# Editing a minibinder against S1/P1 nuclease

The target is S1/P1 nuclease from Microbulbifer celer: NSPDLVEHDNITQSQVAKFSVPLQCVLQAIHHYRARLADGRLSERERGEALLFLTHFVEDLHQPMHAGLREDRGGNDVAVTFFGEETNLHALWDTQLPERFINDWQVYAAQQPANITGSEQADWVASTPIEWLAESHGFAHNNAYVLRRELGQEYLEANRPVVEQRLRQGGVRLAAVIERALSKAD

The starting design is a 67-residue, three-helix minibinder: MAITKEELKAFRKSFSESYDSQDDSFESVIDKFEKLVREIKETGDFDMTVSAAFQLFFLIRINSGRF

Computed backbone of the complex, before any changes:
């Protein structure tokens, strides 16, 4: 097995169990809802529901702390302050960190396609959900987990690019998943 | 390896309860996703699909953040 070739069926329970609890099901859920979205026998409402759940799980794989350590529940048990306000590392990455630089989510979302190069798009869509999971775990390990309890400007400046990259990657990869699922002949 | 029926039921229950606690949002959100599936199928334009995907990605973020 090449380290850059990861198949869903090759993942052992022990490898998935190194991540926070939702991850052992997320890969299988993505597989399931991709198949339902692609199934032309299902009603439009059922396919819409499949897209809703699929979007949730793709988003999960692009938040690094969702692939954080099981022992601290993806950082939920890691108490920190952020600009003096009490929080935990998981919630910080869900909410407080993006909120420091995103004022209007609709405007921000509308700007993202223009910020992606053709080469980035090609590279990013040539990957699989298990690779997205491994990426998030890498960002959790290398960027999100720190020894300091009091976090502020330095942490924000170091990690804003990570948040932004993961949001762009998630959106483009979701688009690719949708395109592939809906490109089947009528 | 396959996701179980019990897990699927739990996911649906959790999501619907999350959105329903925010008024009638679960059904109205599904309506939006259903409409978008139809529009993407009709156009087939990947640039439109990318734009729609970012809107969905952030819609979920705004209305959720709970799993």
């Amino acid at each position: 097995n090449s380290p850059d070739l990861v198949e869903h069926d090759n993942i052992t329970q022990s490898q998935v169990a190194k991540f926070s609890v939702p991850l052992q099901c997320v890969l299988q859920a993505i597989h399931h809802y991709r198949a339902r979205l692609a199934d032309g026998r299902l009603s439009e409402r059922e396919r819409g529901e499949a897209l809703l759940f699929l979007t949730h799980f793709v988003e999960d794989l692009h938040q690094p702390m969702h692939a954080g350590l099981r022992e601290d529940r993806g950082g939920n048990d890691v108490a920190v302050t952020f600009f003096g306000e009490e929080t935990n590392l998981h919630a910080l990455w869900d909410t407080q960190l993006p909120e420091r630089f995103i004022n209007d989510w609709q405007v921000y979302a509308a700007q993202q396609p223009a910020n992606i190069t053709g080469s980035e798009q090609a590279d990013w869509v040539a990957s699989t959900p298990i690779e997205w999971l491994a990426e998030s775990h890498g960002f959790a390990h290398n960027n999100a987990y720190v020894l300091r309890r009091e976090l502020g400007q330095e942490y924000l400046e170091a990690n804003r690019p990570v948040v932004e990259q993961r949001l762009r990657q998630g959106g483009v990869r979701l688009a690719a998943v949708i395109e592939r699922a809906l490109s089947k002949a009528d | 390896m396959a996701i179980t029926k019990e897990e699927l039921k739990a996911f649906r229950k959790s999501f619907s309860e999350s959105y329903d606690s925010q008024d009638d949002s679960f059904e109205s959100v599904i309506d939006k996703f259903e409409k978008l599936v139809r529009e993407i199928k009709e156009t087939g334009d990947f640039d439109m699909t990318v734009s729609a995907a970012f809107q969905l990605f952030f819609l979920i973020r705004i209305n959720s953040g709970r799993f």

The site is largely helical. Binder helix 1 lies against target Tyr33, Phe53 and Phe57, while helix 2 crosses from the charged Glu44 and Arg45 to Leu51 and Leu52. Helix 3 runs between the target segments around Trp105 and Gly171. All structures and effects on binding described here come from computation, not experiment.

## Round 1

F54V shrinks a helix 3 ring that rests on target Gln112, Pro113, Ile116, Arg168, Gly171 and Val172. Computed binding is essentially unchanged, and the start remains the working design. Valine only grazes Gly171, so the ring's broad contact seems dispensable in this background.

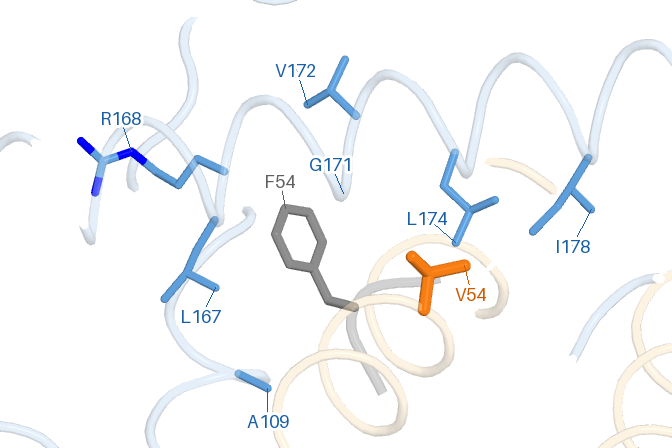
F54V near target Arg168, Gly171 and Val172, with the old side chain gray, the new one orange and target residues blue. Dashes in these pictures mark polar contacts in a single prediction; the text counts only contacts that most of the models share.

## Round 2

F26A trims a helix 2 ring touching target Leu52, and A53L enlarges a helix 3 alanine against target Leu174 and Ala175. The pair scores far below the working design. Ala26 has no stable contact, and Leu53 meets target Ala109, Gln112, Leu167 and Gly171 instead. Leucine may be too large for the alanine's niche, though the missing ring could also be responsible.

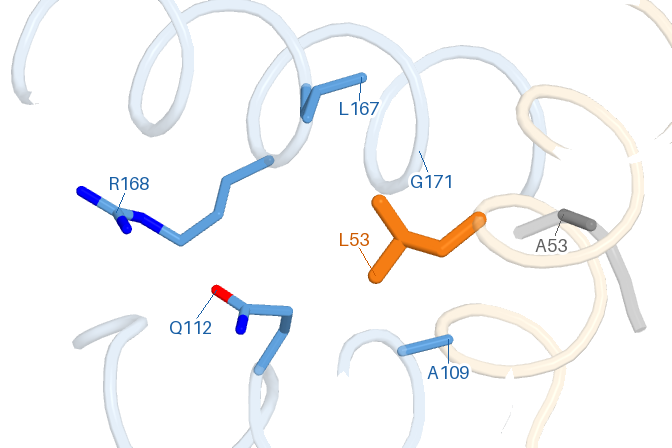
A53L by target Ala109, Gln112, Leu167 and Gly171, with the old binder overlaid on the new pose.

## Round 3

E34K reverses a helix 2 charge beside target Glu44 and Arg45. F57H replaces a helix 3 ring lying on target Val58, Glu59, Leu167, Gly170, Gly171 and Leu174. Computed binding goes down sharply. Lys34 keeps both neighbours without the like-charge pairing, but His57 retains only Glu59 and Leu167. A polar ring in a mostly nonpolar pocket is the likelier cost, although the edits are not separated.

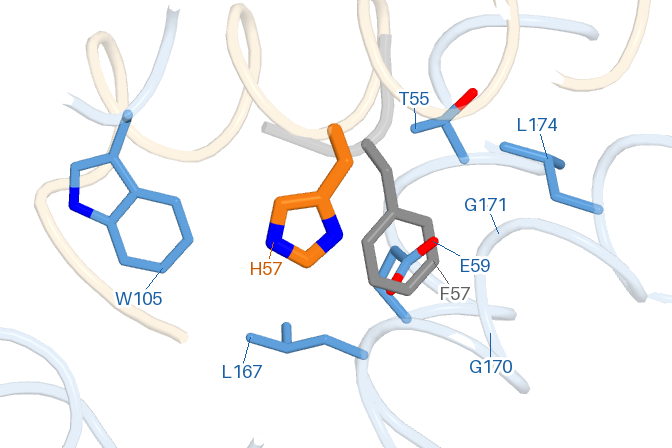
F57H among target Glu59, Leu167, Gly171 and Leu174.

## Round 4

I30V shortens a helix 2 side chain on target Arg45, while F57L puts leucine in the pocket by target Gly170 and Leu174. The result scores level with the working design and is set aside. Val30 touches target Arg45 and Glu49, and Leu57 keeps Glu59 and Leu174. The pocket apparently does not require an aromatic ring.

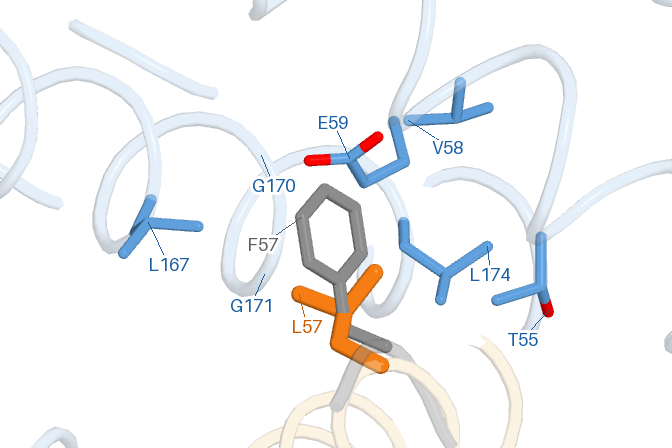
F57L beside target Glu59, Gly170 and Leu174.

## Round 5

Both edits fall on helix 3. F58V removes a ring from target Trp105, Tyr108, Ala109 and Leu167. R61V removes an arginine that forms a salt bridge with target Glu59, hydrogen-bonds to the backbone of Trp93 and Asp94, and leans on Trp105.

Computed binding goes up, and this becomes the working design. Both valines touch Trp105, and Val58 also meets target Gln106. These sparser contacts do not explain the gain; perhaps smaller side chains let the helix settle more comfortably. Neither edit can be credited alone.

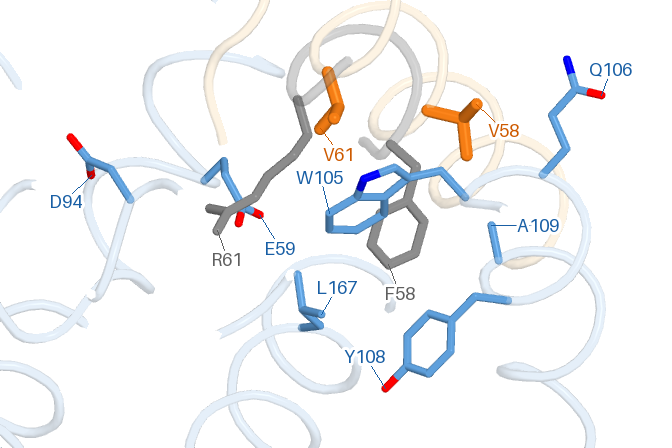
F58V and R61V near target Glu59, Asp94, Trp105 and Tyr108.

## Round 6

In helix 1, F11L replaces a ring on target Ala29 and Phe57, and R12K swaps an arginine that pairs with target Glu49 and touches Phe53. This variant scores below the working design. Lys12 preserves both interactions, whereas Leu11 loses Ala29, which points tentatively to the shorter reach at position 11.

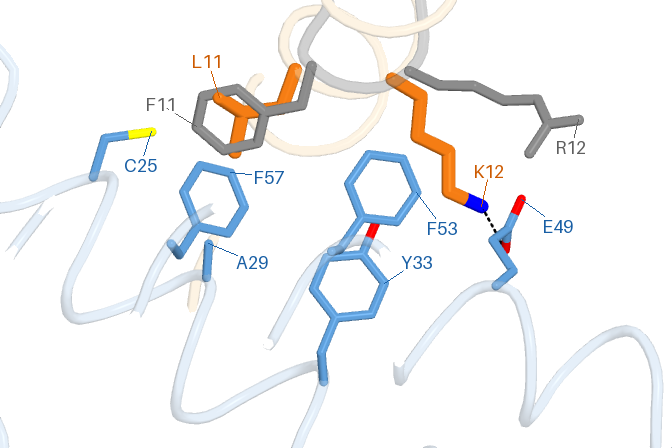
F11L and R12K with target Ala29, Glu49, Phe53 and Phe57.

## Round 7

F15V removes a helix 1 ring from target Phe53, His56 and Phe57. It comes with F54V, where the ring now also reaches target Ala109. Computed binding goes down a long way. Val15 loses Phe57, and Val54 touches only Ala109. Since F54V was neutral in round 1, suspicion falls on F15V, but helix 3 has changed since then and may now depend more on Phe54.

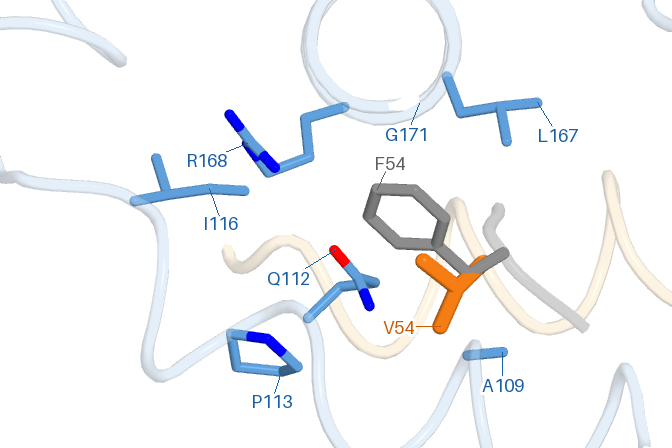
F54V facing target Ala109, Gln112, Pro113 and Arg168.

## Round 8

A53V enlarges the alanine against target Gly171, Leu174 and Ala175, and I62V trims a helix 3 residue with no consistent target contact. Computed binding holds steady, so neither is kept. Val53 has the same partners, and Val62 still has none. The niche at 53 seems to accept modest growth without rewarding it.

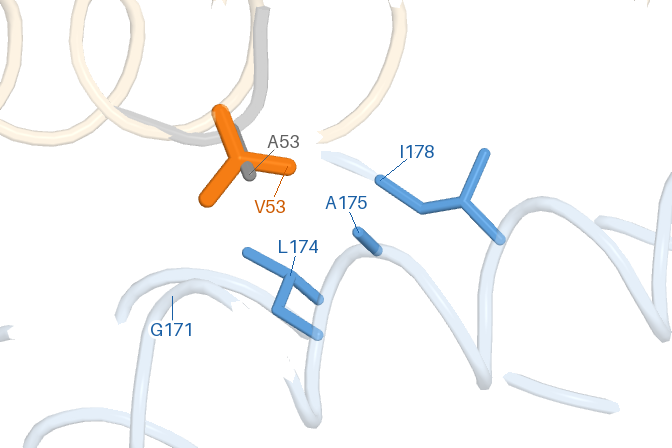
A53V against target Gly171, Leu174 and Ala175.

## Round 9

F54Y adds a hydroxyl to the ring spanning target Ala109, Gln112, Pro113, Ile116, Arg168 and Gly171. It scores about even with the working design, which stays in place. Tyrosine keeps all those contacts and hydrogen-bonds to the Arg168 backbone. That bond may merely repay the cost of taking the hydroxyl out of water.

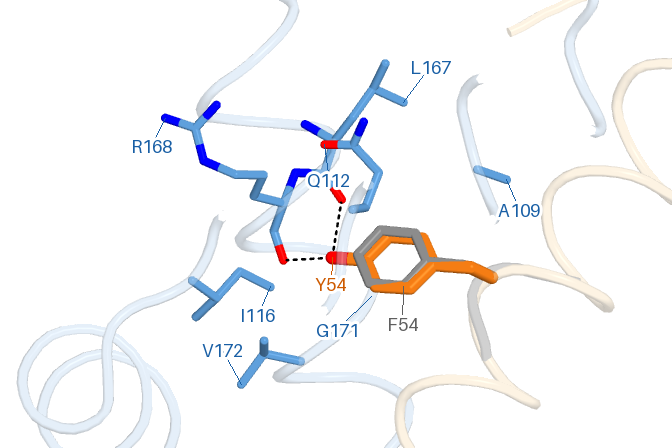
F54Y near target Gln112, Ile116, Arg168 and Gly171.

## Round 10

F33W enlarges a helix 2 ring on target Gly48, Leu51, Leu52 and Thr55, and F54W does the same between target Pro113 and Gly171. Computed binding goes down. Trp33 keeps its partners, while Trp54 trades target Ile116 and Gly171 for Leu167. Binder Phe26 and Phe46 also lose some contacts, suggesting that one or both indoles nudge the helices out of place.

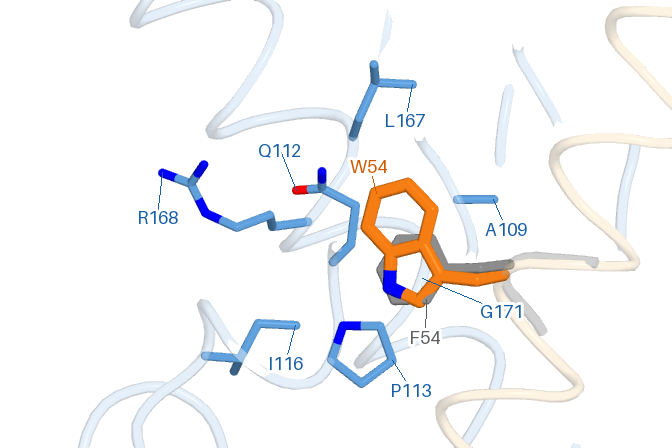
F54W among target Ala109, Pro113, Leu167 and Arg168.

## Round 11

V29L lengthens a helix 2 residue on target Leu52, and V50D puts a charge where helix 3 meets target Pro113 and Ala175. The design scores far below the working one. Leu29 still touches Leu52, but Asp50 makes no lasting contact. A carboxylate is costly to bury against nonpolar surface, making V50D the more plausible cause.

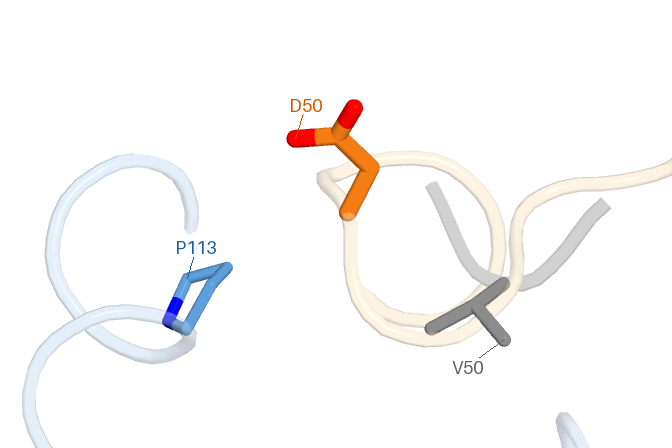
V50D near target Pro113, with the old binder superimposed on the new pose.

## Round 12

R12E reverses the charge paired with target Glu49, and F15Y adds a hydroxyl to the ring on target Phe53, His56 and Phe57. Computed binding barely moves, and the working design stands. Glu12 gives up the salt bridge but hydrogen-bonds to target Tyr33, while Tyr15 keeps Phe53 and His56. The bridge looks replaceable, at least in this combination.

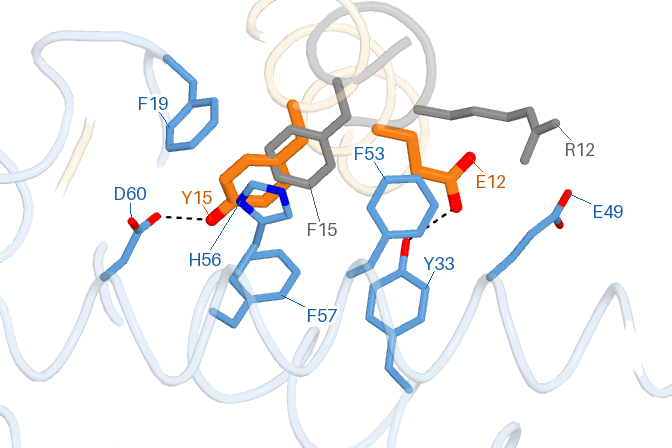
F15Y and R12E near target Tyr33, Glu49, Phe53 and His56.

## Round 13

I30G strips away the side chain lying on target Arg45 and Glu49. Computed binding goes down steeply. Glycine only brushes Arg45, with no other contact changes noted. It probably both leaves a gap and destabilizes helix 2, whereas the valine tolerated in round 4 still covers this patch.

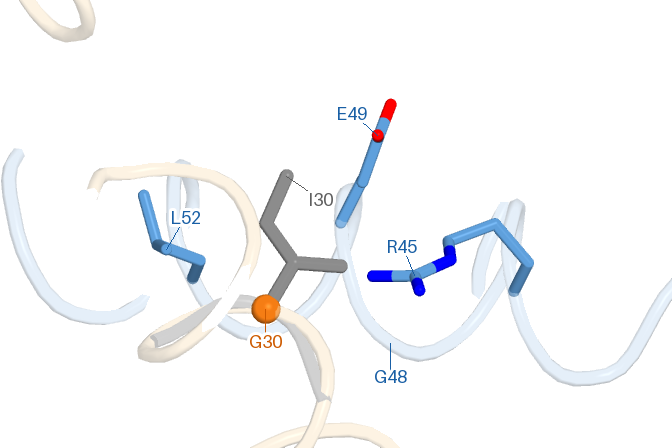
I30G beside target Arg45, Gly48, Glu49 and Leu52.

## Round 14

V37F enlarges a helix 2 residue touching target Leu51 and Leu182. F57W enlarges the ring now on target Thr55, Glu59, Gly170, Gly171 and Leu174. Together they score above the working design and replace it.

Phe37 spans target Leu37, Glu44, Arg47 and Leu182, and binder Lys41 gains a salt bridge to Glu44. Trp57 keeps Glu59 but otherwise turns toward target Trp105, Tyr108, Ala109 and Leu167, surface that Phe58 once covered. Either new set of contacts could account for the gain.

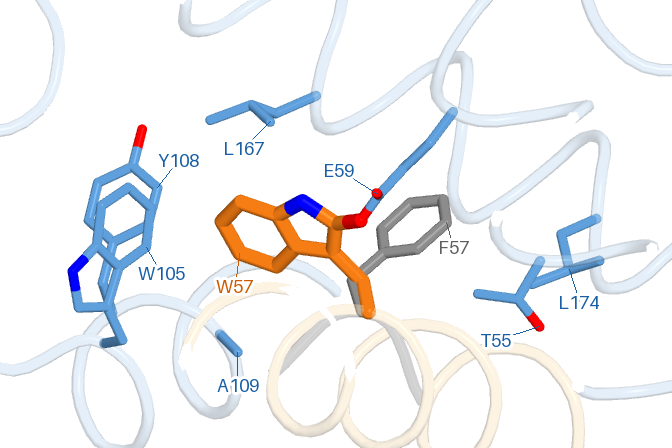
F57W with target Glu59, Trp105, Tyr108, Ala109 and Leu167.

## Round 15

W57I exchanges the indole on target Glu59, Trp105, Tyr108, Ala109 and Leu167 for a branched aliphatic side chain. Computed binding goes up, giving a new working design. Ile57 returns to the pocket of target Thr55, Glu59, Gly170 and Leu174. Farther along helix 3, Phe46 gains target Val125, Asp47 hydrogen-bonds to Gln121, and Val50 gains Val172. A compact hydrophobe may seat the whole helix better than tryptophan does.

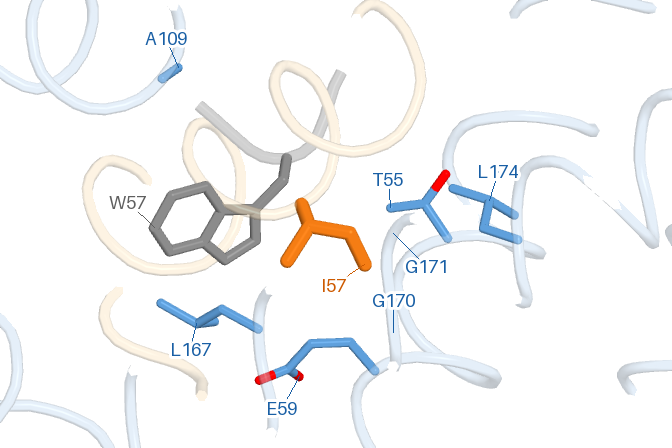
W57I among target Thr55, Glu59, Gly170 and Leu174.

## Round 16

L8E charges a helix 1 residue on target His32 and Tyr33. F67L changes the binder's terminal ring, which now nestles among target Glu59, His62, Gln63, Pro64, Trp93, Asp94, Pro98, Val163 and Leu167, with a backbone hydrogen bond to Asp94.

The pair scores below the working design. Glu8 hydrogen-bonds to Tyr33 but loses His32, and Leu67 has no stable contact. The emptied pocket is a likely cost, though L8E may contribute.

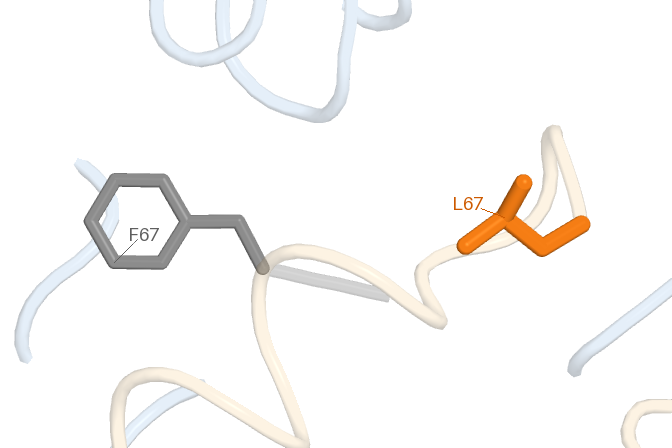
F67L with the old binder overlaid on the new pose and no target residue close enough to draw.

## Round 17

I3V shortens an N-terminal loop residue on target Gln28, Ala29 and His32, and F67L again replaces the ring by target Trp93 and Pro98. Computed binding goes down. Neither new residue holds a contact, and binder Phe11 and Phe15 lose some of theirs. Two declines sharing F67L implicate the terminal ring, although it is never changed alone.

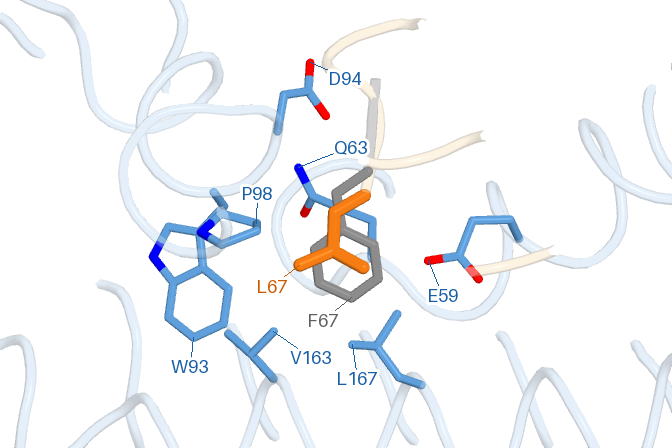
F67L near target Glu59, Gln63, Trp93, Asp94 and Pro98.

## What this target wants

The best design comes from round 15 and carries V37F, F57I, F58V and R61V. It scores far above the start, with a confidently predicted interface: MAITKEELKAFRKSFSESYDSQDDSFESVIDKFEKLFREIKETGDFDMTVSAAFQLIVLIVINSGRF

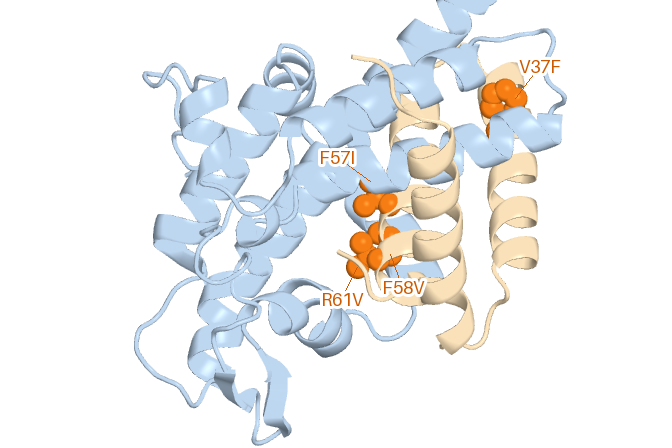
The final complex, target pale blue and binder pale orange, with side chains that differ from the start as orange spheres.

The predictions favor nonpolar side chains sized to each patch. On helix 1, keep aromatic rings at 11 and 15 against the target's Phe53 and Phe57 surface. On helix 2, keep isoleucine or valine at 30 over target Arg45, and the phenylalanines at 26 and 33 on Leu52. Phe37 near target Arg47 and Leu182 belongs to an improving pair.

Helix 3 does best with compact residues: valine at 50, alanine or valine at 53, isoleucine at 57 by target Gly170 and Leu174, and valines at 58 and 61 in the region of Trp105. Position 54 accepts phenylalanine or tyrosine, and terminal Phe67 appears to anchor the tail by target Trp93. The original salt bridges from binder positions 12 and 61 look dispensable.

The clearest thing to avoid is glycine at 30. Aspartate at 50, histidine at 57, leucine at 53 or 67, smaller residues at 11 or 15, and paired tryptophans at 33 and 54 also accompany weaker predicted binding, though that evidence comes entirely from combined edits.